Worked Problems on a Minibinder for a YkgJ Family Cysteine Cluster Protein

The target is MELTEEDIRRIEKLGFKREGFTVTHADGRVTLKNVNGHCIFLDESTGKCTIYPHRPIGCRLYPIIYDEASGDVTVDPECPAAYTVSRKELEKARSKVLKLIKTIEREALARLRIHP

The binder starts as SVPEGLIARIKRKLVRRGIMTAEEFDARIAEIRKMGKEEIIQELYKLMILAGLSDEDADSFSDLLRSQ

Predicted structure:
């Protein structure tokens, strides 16, 4: 899951260190850290997110995602619940997904200017 | 080392969009690295635009490269 700096600050305010839940990539992306193929904040015993009220924006919008290849907002075909997303829900989320992608792009480029 | 992060980002966007393969991109970069400084900057500018960076961002990175 790609993170914004706002997502990171929100999680830090819960008492987590940035280095403990993020991965910084060479291309300027920052992603949520995974453990054994799932999110570091997943409680395996309950199947629930331990930071649910404070989830990253991308987690709130999932399974509605940006498809880079088509350049369009779509439902993740790998999500088992993808069939439950209505066209109305998809269209309501479209502007939020596009705003998120613009924010991620801007922040990634800013990191590359500092660490070229 | 001049701009491995930028190159990595351009590559990711071009490959994920299906505009070129990773192998085609790497071959193009290898050709570009053999050019003179200003020619390198112009070719990277074209790739930044193709990858969807704004003119403003592409200009900004080009200026950074010239300052090296």
């Amino acid at each position: 899951m790609e993170l914004t700096e706002e997502d990171i600050r929100r999680i830090e305010k819960l008492g987590f260190k940035r280095e403990g839940f993020t991965v910084t990539h060479a291309d300027g992306r920052v992603t949520l850290k995974n453990v054994n193929g799932h999110c570091i904040f997943l409680d395996e015993s309950t199947g629930k997110c331990t930071i649910y009220p404070h989830r990253p924006i991308g987690c709130r919008l999932y399974p509605i995602i940006y498809d880079e290849a088509s350049g369009d907002v779509t439902v993740d075909p790998e999500c088992p619940a993808a069939y439950t997303v209505s066209r109305k829900e998809l269209e309501k989320a479209r502007s939020k997904v596009l705003k998120l992608i613009k924010t991620i792009e801007r922040e990634a480029l800013a990191r590359l200017r500092i660490h070229p | 080392s001049v701009p491995e992060g930028l190159i990595a980002r351009i590559k990711r966007k071009l490959v994920r969009r299906g505009i070129m393969t990773a192998e085609e991109f790497d071959a193009r970069i290898a050709e570009i690295r053999k050019m003179g400084k200003e020619e390198i900057i112009q070719e990277l500018y074209k790739l930044m635009i193709l990858a969807g960076l704004s003119d403003e961002d592409a200009d900004s990175f080009s200026d950074l490269l010239r300052s090296q």

Every structure and every binding outcome below is computed; none has been measured in the laboratory.

1. Problem. The first parent is the starting design. I would like to ask, if you don't mind, whether Ala8 to Pro, in the binder's helix 1, is bad news for its predicted binding.
Solution. Yes, it is very bad news by prediction: the variant falls far below the parent, which stays in place. In the parent, the small Ala8 sits against the target's Asp27. With Pro8 the model gives no reliable placement on the target, so no new contacts can be read. A likely reason is that proline lacks the backbone N-H that a helix normally uses for hydrogen bonding, and so tends to strain it.

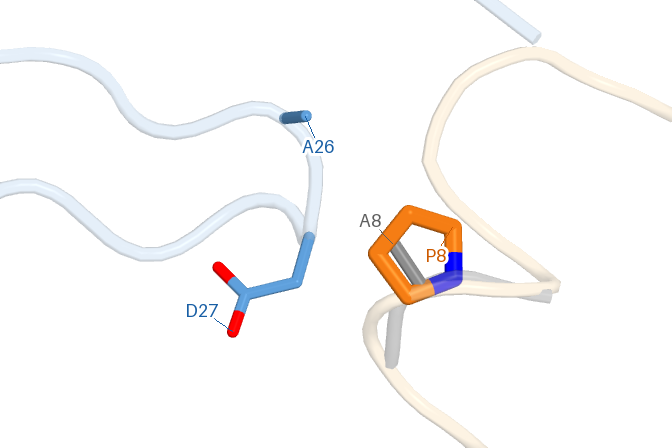
Ala8 to Pro, with the variant laid onto the earlier design's pose: old side chain gray, new one orange, and the target's Ala26 and Asp27 blue. The close-ups each come from a single predicted structure, whose polar contacts are dashed; the text follows the consensus of the predictions, so the two can differ.

2. Problem. I would appreciate it if you could let me know whether the Arg12 to Tyr substitution, also in helix 1, tends to improve or spoil predicted binding to the target.
Solution. It tends to improve it, by a plain margin in the predictions, and Tyr12 is carried into the new parent. Arg12 forms a salt bridge with the target's Asp27, but it also lies against the target's Arg29, which has the same charge. Tyr12 rests on both residues without adding a positive charge. Nearby, the binder's Arg9 exchanges a hydrogen bond to the backbone of Asp27 for a salt bridge with that residue, and comes close to Arg29 itself. The gain plausibly comes from removing the repulsion at position 12 while keeping a broad side chain there.

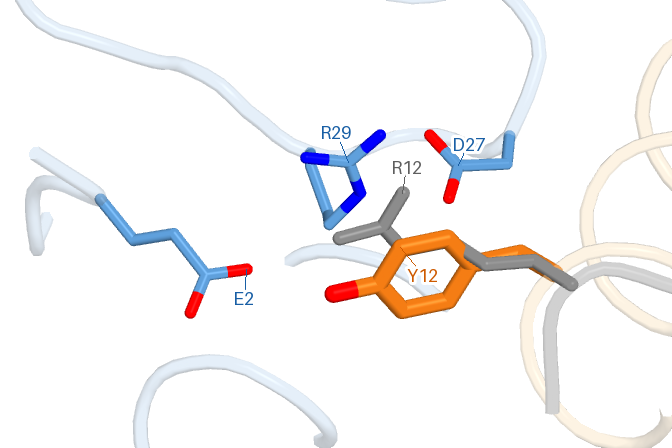
Arg12 to Tyr, shown with the target's Glu2, Asp27 and Arg29.

3. Problem. The parent now has Tyr12. If it isn't too much trouble, could you let me know whether Tyr12 to Gln is likely to hurt the predicted interaction with the target?
Solution. Yes, it likely hurts it badly: the variant is predicted to be far worse, and Tyr12 stays. Tyr12 lies against the target's Asp27 and Arg29, whereas Gln12 makes only slight contact with either. The binder's Arg9 also loses its salt bridge with Asp27, and its Arg16 moves close to the like-charged Arg29. The probable lesson is that a neutral polar chain is not enough here, since glutamine lacks tyrosine's broad aromatic face.

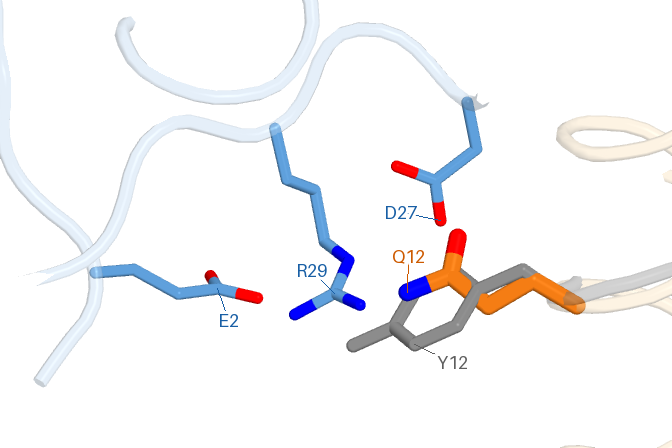
Tyr12 to Gln, shown with the target's Glu2, Asp27 and Arg29.

4. Problem. Does Leu53 to Arg, in a loop of the binder, sacrifice predicted binding strength?
Solution. Yes, a great deal of strength is sacrificed in the predictions, and the parent keeps Leu53. That leucine rests on the target's Leu109, one hydrophobic side chain against another. The arginine variant has no dependable modelled placement, so its contacts cannot be described. The result fits the expectation that a charged group is poorly suited to a spot facing leucine.

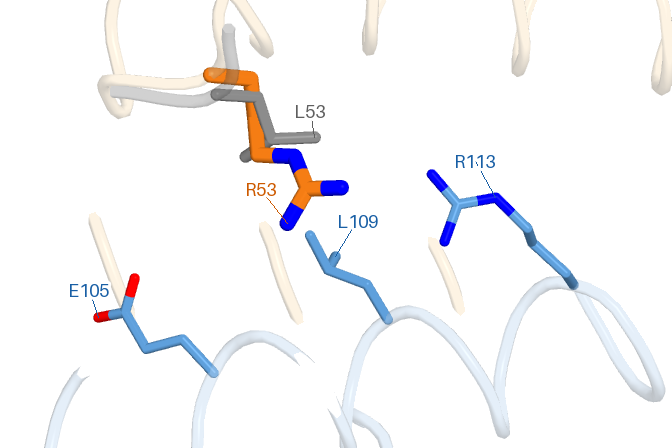
Leu53 to Arg, with the variant laid onto the earlier design's pose, beside the target's Glu105, Leu109 and Arg113.

5. Problem. Does the Tyr12 to Phe variant enhance predicted binding of the binder to the target?
Solution. No, it is predicted to reduce binding, though less severely than glutamine does at the same position. The parent is unchanged. Phe12 keeps the aromatic ring and still lies against the target's Asp27 and Arg29, just as Tyr12 does. The edit removes only the hydroxyl group, and the listed contacts do not show what that group contributes. One cautious inference is that a ring with some polarity suits these charged neighbors better than a purely hydrophobic one.

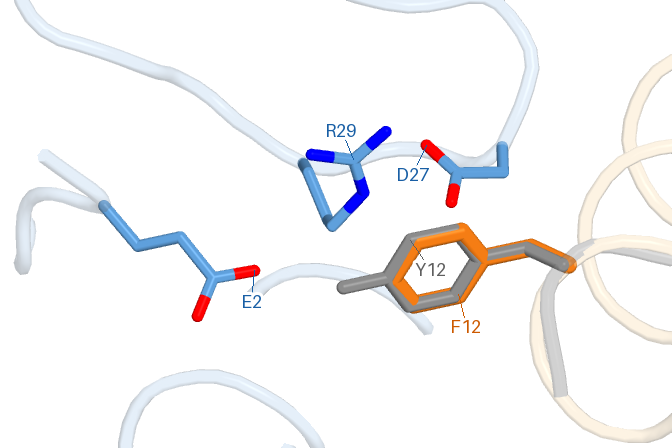
Tyr12 to Phe, shown with the target's Glu2, Asp27 and Arg29.

6. Problem. Would you expect Arg9 to Phe, in helix 1, to loosen this binder's predicted hold on the target?
Solution. No, the hold is predicted to tighten by a plain margin, and Phe9 joins Tyr12 in the new parent. Arg9 has salt bridges with the target's Asp27 and Glu105 and touches Leu112, but it also sits near the like-charged Arg29. Phe9 gives up both salt bridges and instead covers Asp27, Glu105, Leu109 and Leu112. Tyr12 no longer rests on Asp27. The likely benefit is hydrophobic contact with the two leucines, which outweighs the lost charge pairing.

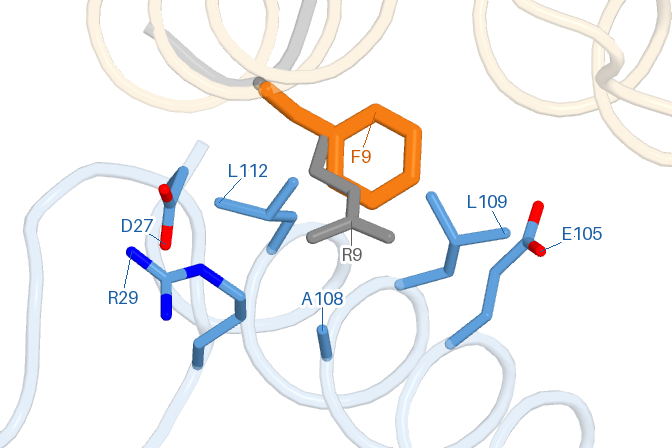
Arg9 to Phe, shown with the target's Asp27, Arg29, Glu105, Ala108, Leu109 and Leu112.

7. Problem. The parent now has Phe9 and Tyr12. I would like to ask, if you don't mind, whether Ser60 to Asp, in helix 4, is bad news for its predicted binding.
Solution. No, it is neither good nor bad: the two designs are predicted to bind about equally well, and Ser60 stays. Ser60 makes a hydrogen bond to the target's Arg113, and Asp60 replaces it with a salt bridge to the same residue. Both are small polar side chains that can satisfy an arginine, which may be why the exchange comes out even.

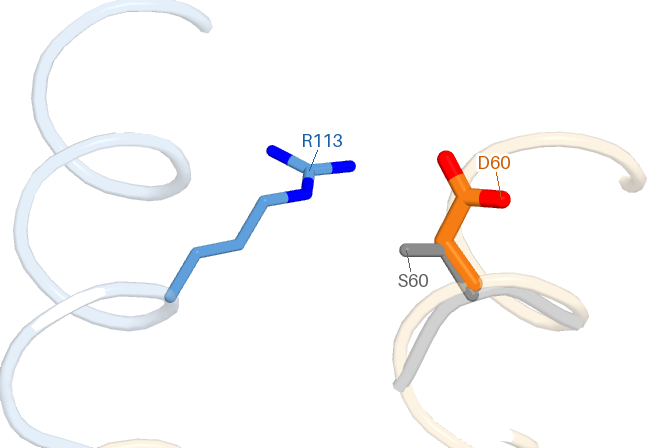
Ser60 to Asp, shown with the target's Arg113.

8. Problem. I would appreciate it if you could let me know whether the Lys13 to Ser substitution, in helix 1, tends to improve or spoil predicted binding to the target.
Solution. It tends to spoil it, and by a large margin in the predictions, so Lys13 stays. The lysine bridges two acidic target residues, Glu68 and Glu105. Ser13 has no charge and only grazes Glu105. The binder's Arg16 partly makes up for this with salt bridges to Glu2 and Glu68 and contact with Tyr66, but Arg17 loses its salt bridge with Glu68, and the backbone hydrogen bond between Gly5 and the target's Pro116 disappears. The simplest inference is that this acidic pair needs a long, positively charged partner.

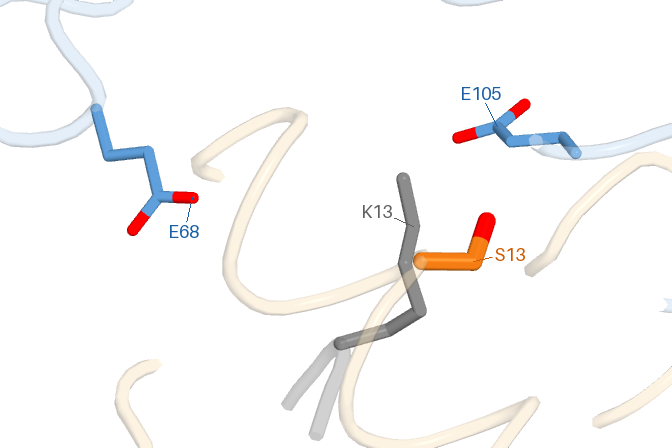
Lys13 to Ser, shown with the target's Glu68 and Glu105.

9. Problem. If it isn't too much trouble, could you let me know whether Arg16 to Tyr, in helix 1, is likely to hurt the predicted interaction with the target?
Solution. Yes, it likely hurts it, by a plain margin, and the parent keeps Arg16. Both side chains lie against the target's Glu68, so the listed contact is the same before and after. What changes is the charge: tyrosine does not offer the positive group that arginine brings near this acidic residue, and that is a reasonable explanation for the loss.

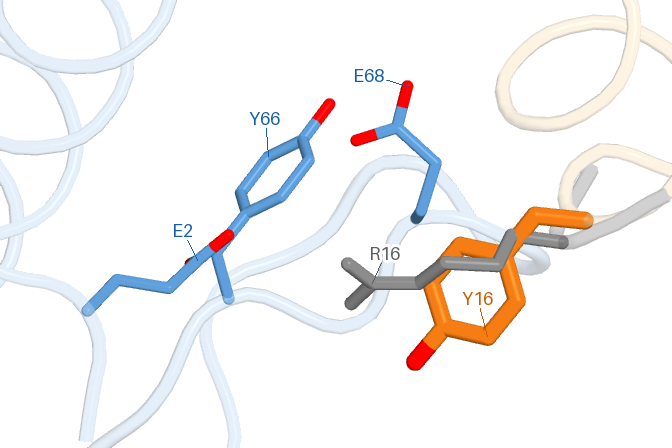
Arg16 to Tyr, shown with the target's Glu2, Tyr66 and Glu68.

10. Problem. Does Phe9 to Leu sacrifice predicted binding strength?
Solution. Yes, much strength is sacrificed according to the predictions, and Phe9 stays. Leu9 still touches the target's Asp27, Leu109 and Leu112, but no longer reaches Glu105. Elsewhere, the binder's Lys13 loses its salt bridge with Glu68, and Leu53 loses its contact with Leu109. Leucine is hydrophobic but smaller than phenylalanine and not aromatic, so it probably fills this site less well.

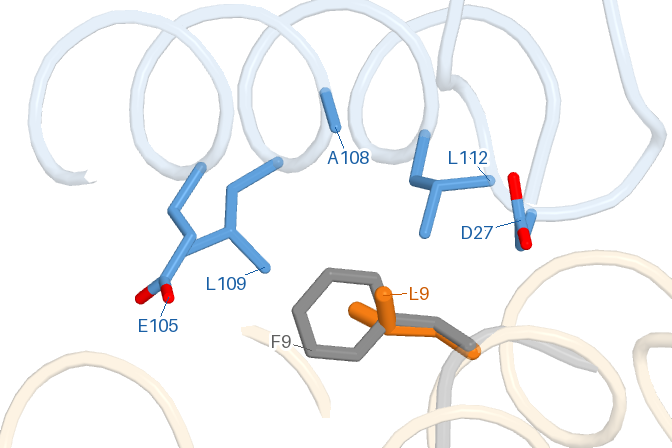
Phe9 to Leu, shown with the target's Asp27, Glu105, Ala108, Leu109 and Leu112.

11. Problem. Does the Ala27 to Glu variant, changed in the binder's helix 2, enhance predicted binding to the target?
Solution. No, binding is predicted to be essentially unaltered, and the parent keeps Ala27. Neither the alanine nor the glutamate has a steady contact with the target. This position lies away from the interface, which likely explains why even a new negative charge makes little difference.

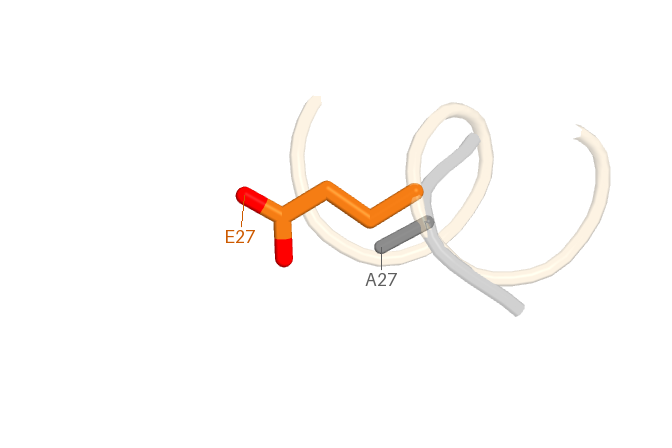
Ala27 to Glu, with no target residue close enough to be drawn.

12. Problem. Would you expect Phe9 to His to loosen this binder's predicted hold on the target?
Solution. Yes, it is predicted to loosen greatly, and Phe9 stays. Yet His9 looks well connected: it touches the target's Asp27, Ala108, Leu109 and Leu112, and its side chain hydrogen-bonds to the backbone of Asp27. Around it, Lys13 and Arg17 lose their salt bridges with Glu68, and Gly5 loses its backbone hydrogen bond with Pro116, while Arg16 gains a salt bridge with Glu2. A plausible reading is that histidine, being more polar, is a poorer match for the leucines than phenylalanine, and that one hydrogen bond does not make up for it.

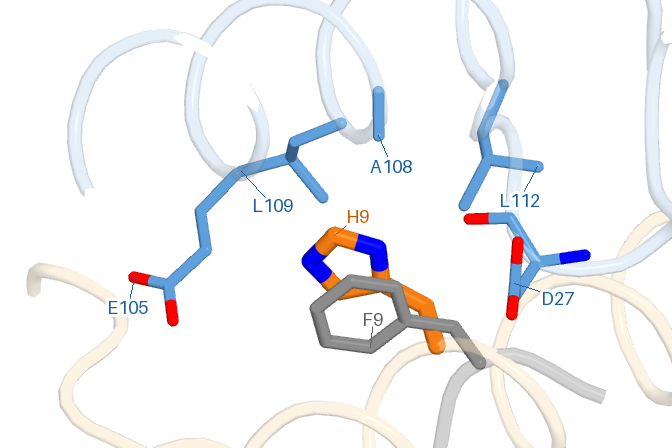
Phe9 to His, shown with the target's Asp27, Glu105, Ala108, Leu109 and Leu112.

13. Problem. I would like to ask, if you don't mind, whether Ser60 to Tyr is bad news for the binder's predicted binding.
Solution. Yes, it is bad news by a plain margin in the predictions, so Ser60 stays. Serine hydrogen-bonds to the target's Arg113. Tyr60 lies against that arginine, and its side chain hydrogen-bonds to the arginine's backbone. Tyr12 and Lys13 pick up contacts with Glu105, but Lys13 and Arg17 lose their salt bridges with Glu68. Since the small Asp60 is predicted to be tolerated, tyrosine's bulk is the likelier problem.

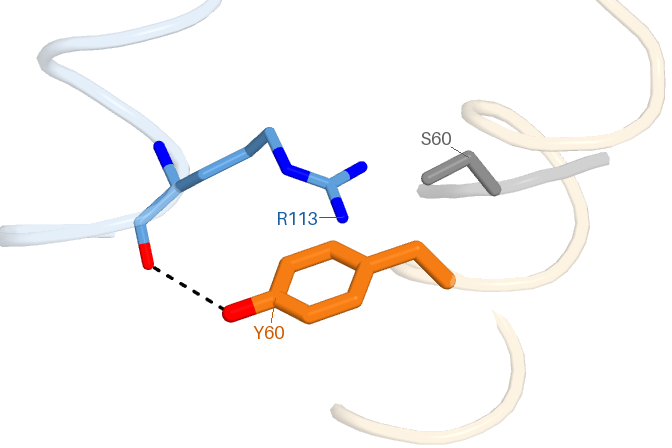
Ser60 to Tyr, shown with the target's Arg113.

14. Problem. I would appreciate it if you could let me know whether the Arg17 to Phe substitution, in helix 1, tends to improve or spoil predicted binding to the target.
Solution. It seems to do neither: the prediction is about level, and the parent keeps Arg17. The arginine forms a salt bridge with the target's Glu68, while Phe17 turns to Tyr66 instead. Lys13 loses its own salt bridge with Glu68, and Arg16 gains one with Glu2. Aromatic contact with Tyr66 may make up for the lost charge pairing.

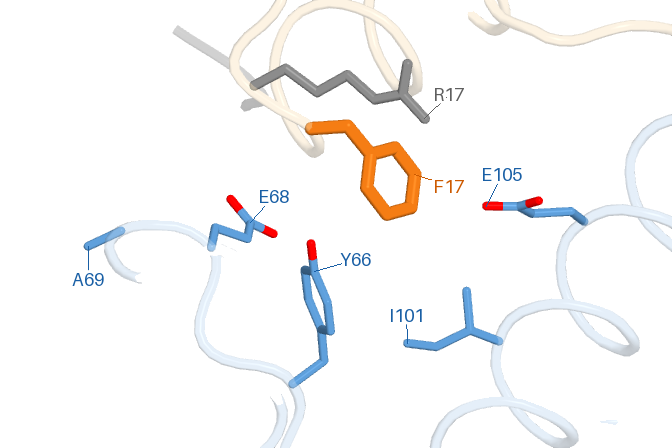
Arg17 to Phe, shown with the target's Tyr66, Glu68, Ala69, Ile101 and Glu105.

15. Problem. If it isn't too much trouble, could you let me know whether Arg17 to Asn is likely to hurt the predicted interaction with the target?
Solution. Yes, it likely hurts it severely, and Arg17 stays. The salt bridge with the target's Glu68 is gone, and Asn17 only brushes Tyr66. Lys13 again loses its salt bridge with Glu68, as it does with Phe17, so that loss alone is unlikely to account for the drop. Asparagine is short and polar, and probably supplies neither arginine's charge nor phenylalanine's hydrophobic bulk.

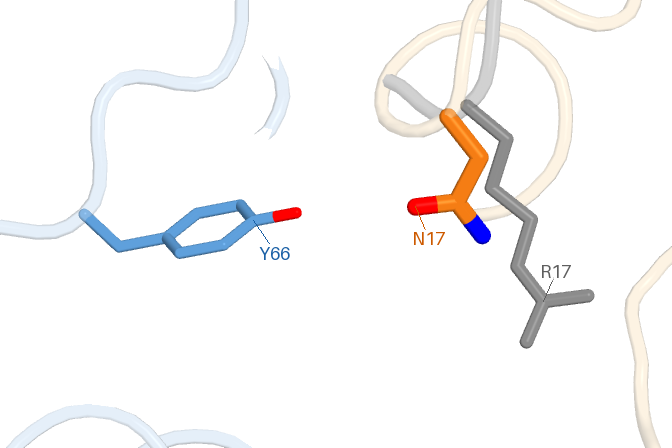
Arg17 to Asn, with the old binder laid onto the new pose, beside the target's Tyr66.

16. Problem. Does Leu6 to His, in helix 1, sacrifice predicted binding strength?
Solution. Yes, a large amount is sacrificed in the predictions, and Leu6 stays. This is striking, because Leu6 has only light contact with the target's Leu112 and Pro116. The histidine variant has no trustworthy modelled placement, so the contacts cannot explain the size of the fall. Replacing a hydrophobic side chain with a more polar one may be part of it.

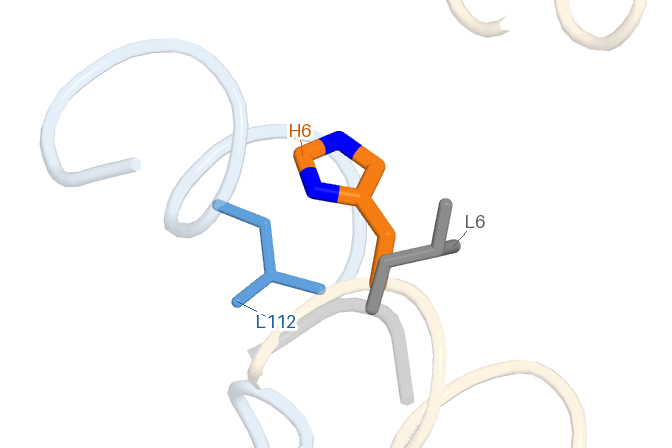
Leu6 to His, shown with the target's Leu112.

17. Problem. Does the Arg17 to Met variant enhance predicted binding of the binder to the target?
Solution. No, binding is predicted to be about the same, and Arg17 is kept. Met17 gives up the salt bridge with the target's Glu68 and touches Glu68 and Ala69 only lightly. The contacts alone would suggest a loss, so they do not fully explain the even result. Methionine is long and hydrophobic, which may be why it fares better than asparagine here.

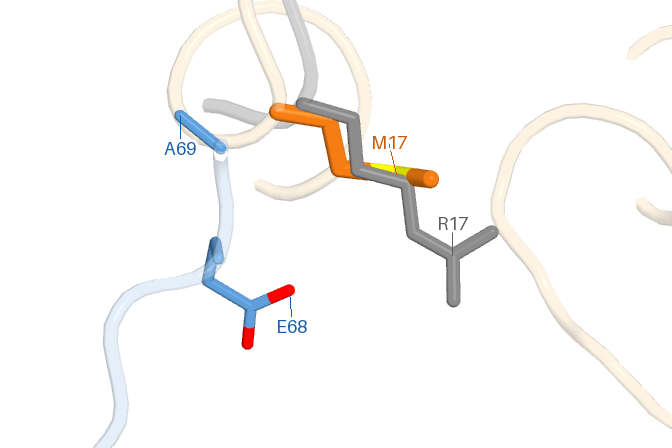
Arg17 to Met, shown with the target's Glu68 and Ala69.

18. Problem. Would you expect Arg16 to Lys to loosen this binder's predicted hold on the target?
Solution. No, the hold is predicted to tighten by a plain margin, and Lys16 enters the parent. Lysine keeps the positive charge and, like arginine, lies against the target's Glu68. Keeping that charge fits with the poorer prediction for tyrosine here, but the contacts do not show why lysine should surpass arginine.

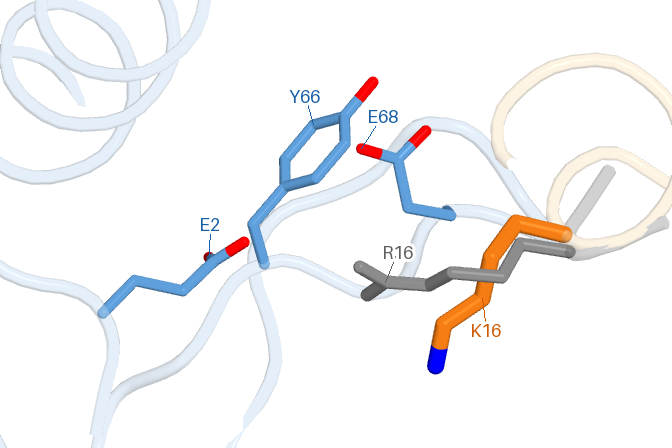
Arg16 to Lys, shown with the target's Glu2, Tyr66 and Glu68.

The best design overall is this last parent, which carries Phe9, Tyr12 and Lys16 and is predicted to be far better than the starting design.

Its sequence is SVPEGLIAFIKYKLVKRGIMTAEEFDARIAEIRKMGKEEIIQELYKLMILAGLSDEDADSFSDLLRSQ

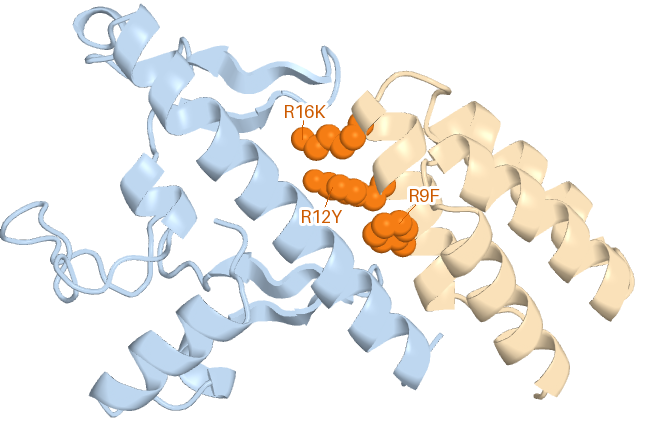
The whole final complex, with the target pale blue, the binder pale orange, and the side chains that differ from the start shown as orange spheres.

What this target wants from a binder

The predictions favor a helix 1 that combines aromatic and positively charged side chains. Position 9 favors phenylalanine, which covers the target's Leu109 and Leu112; arginine, leucine and histidine all fare worse there. Position 12, beside Arg29, favors tyrosine over arginine, phenylalanine and especially glutamine.

Toward the target's acidic Glu68 and Glu105, position 13 appears to need its lysine, although serine is the only alternative tried. Position 16 favors a positive charge, with lysine ahead of arginine for reasons the contacts leave open. Position 17 is more permissive: arginine, phenylalanine and methionine come out about level, while the short, polar asparagine does badly.

On the other side of the interface, Leu53 is best left hydrophobic against Leu109, and position 60 suits a small polar residue facing Arg113, with serine and aspartate about equal and tyrosine worse. In helix 1, proline at position 8 and histidine at position 6 are best avoided. Position 27, away from the target, offers little leverage in the one edit tried.

Two broader habits follow. Match charge to the acidic patch but keep extra positive charge away from Arg29, and do not judge an edit by its contacts alone: His9 gains a hydrogen bond and is still predicted to bind far worse.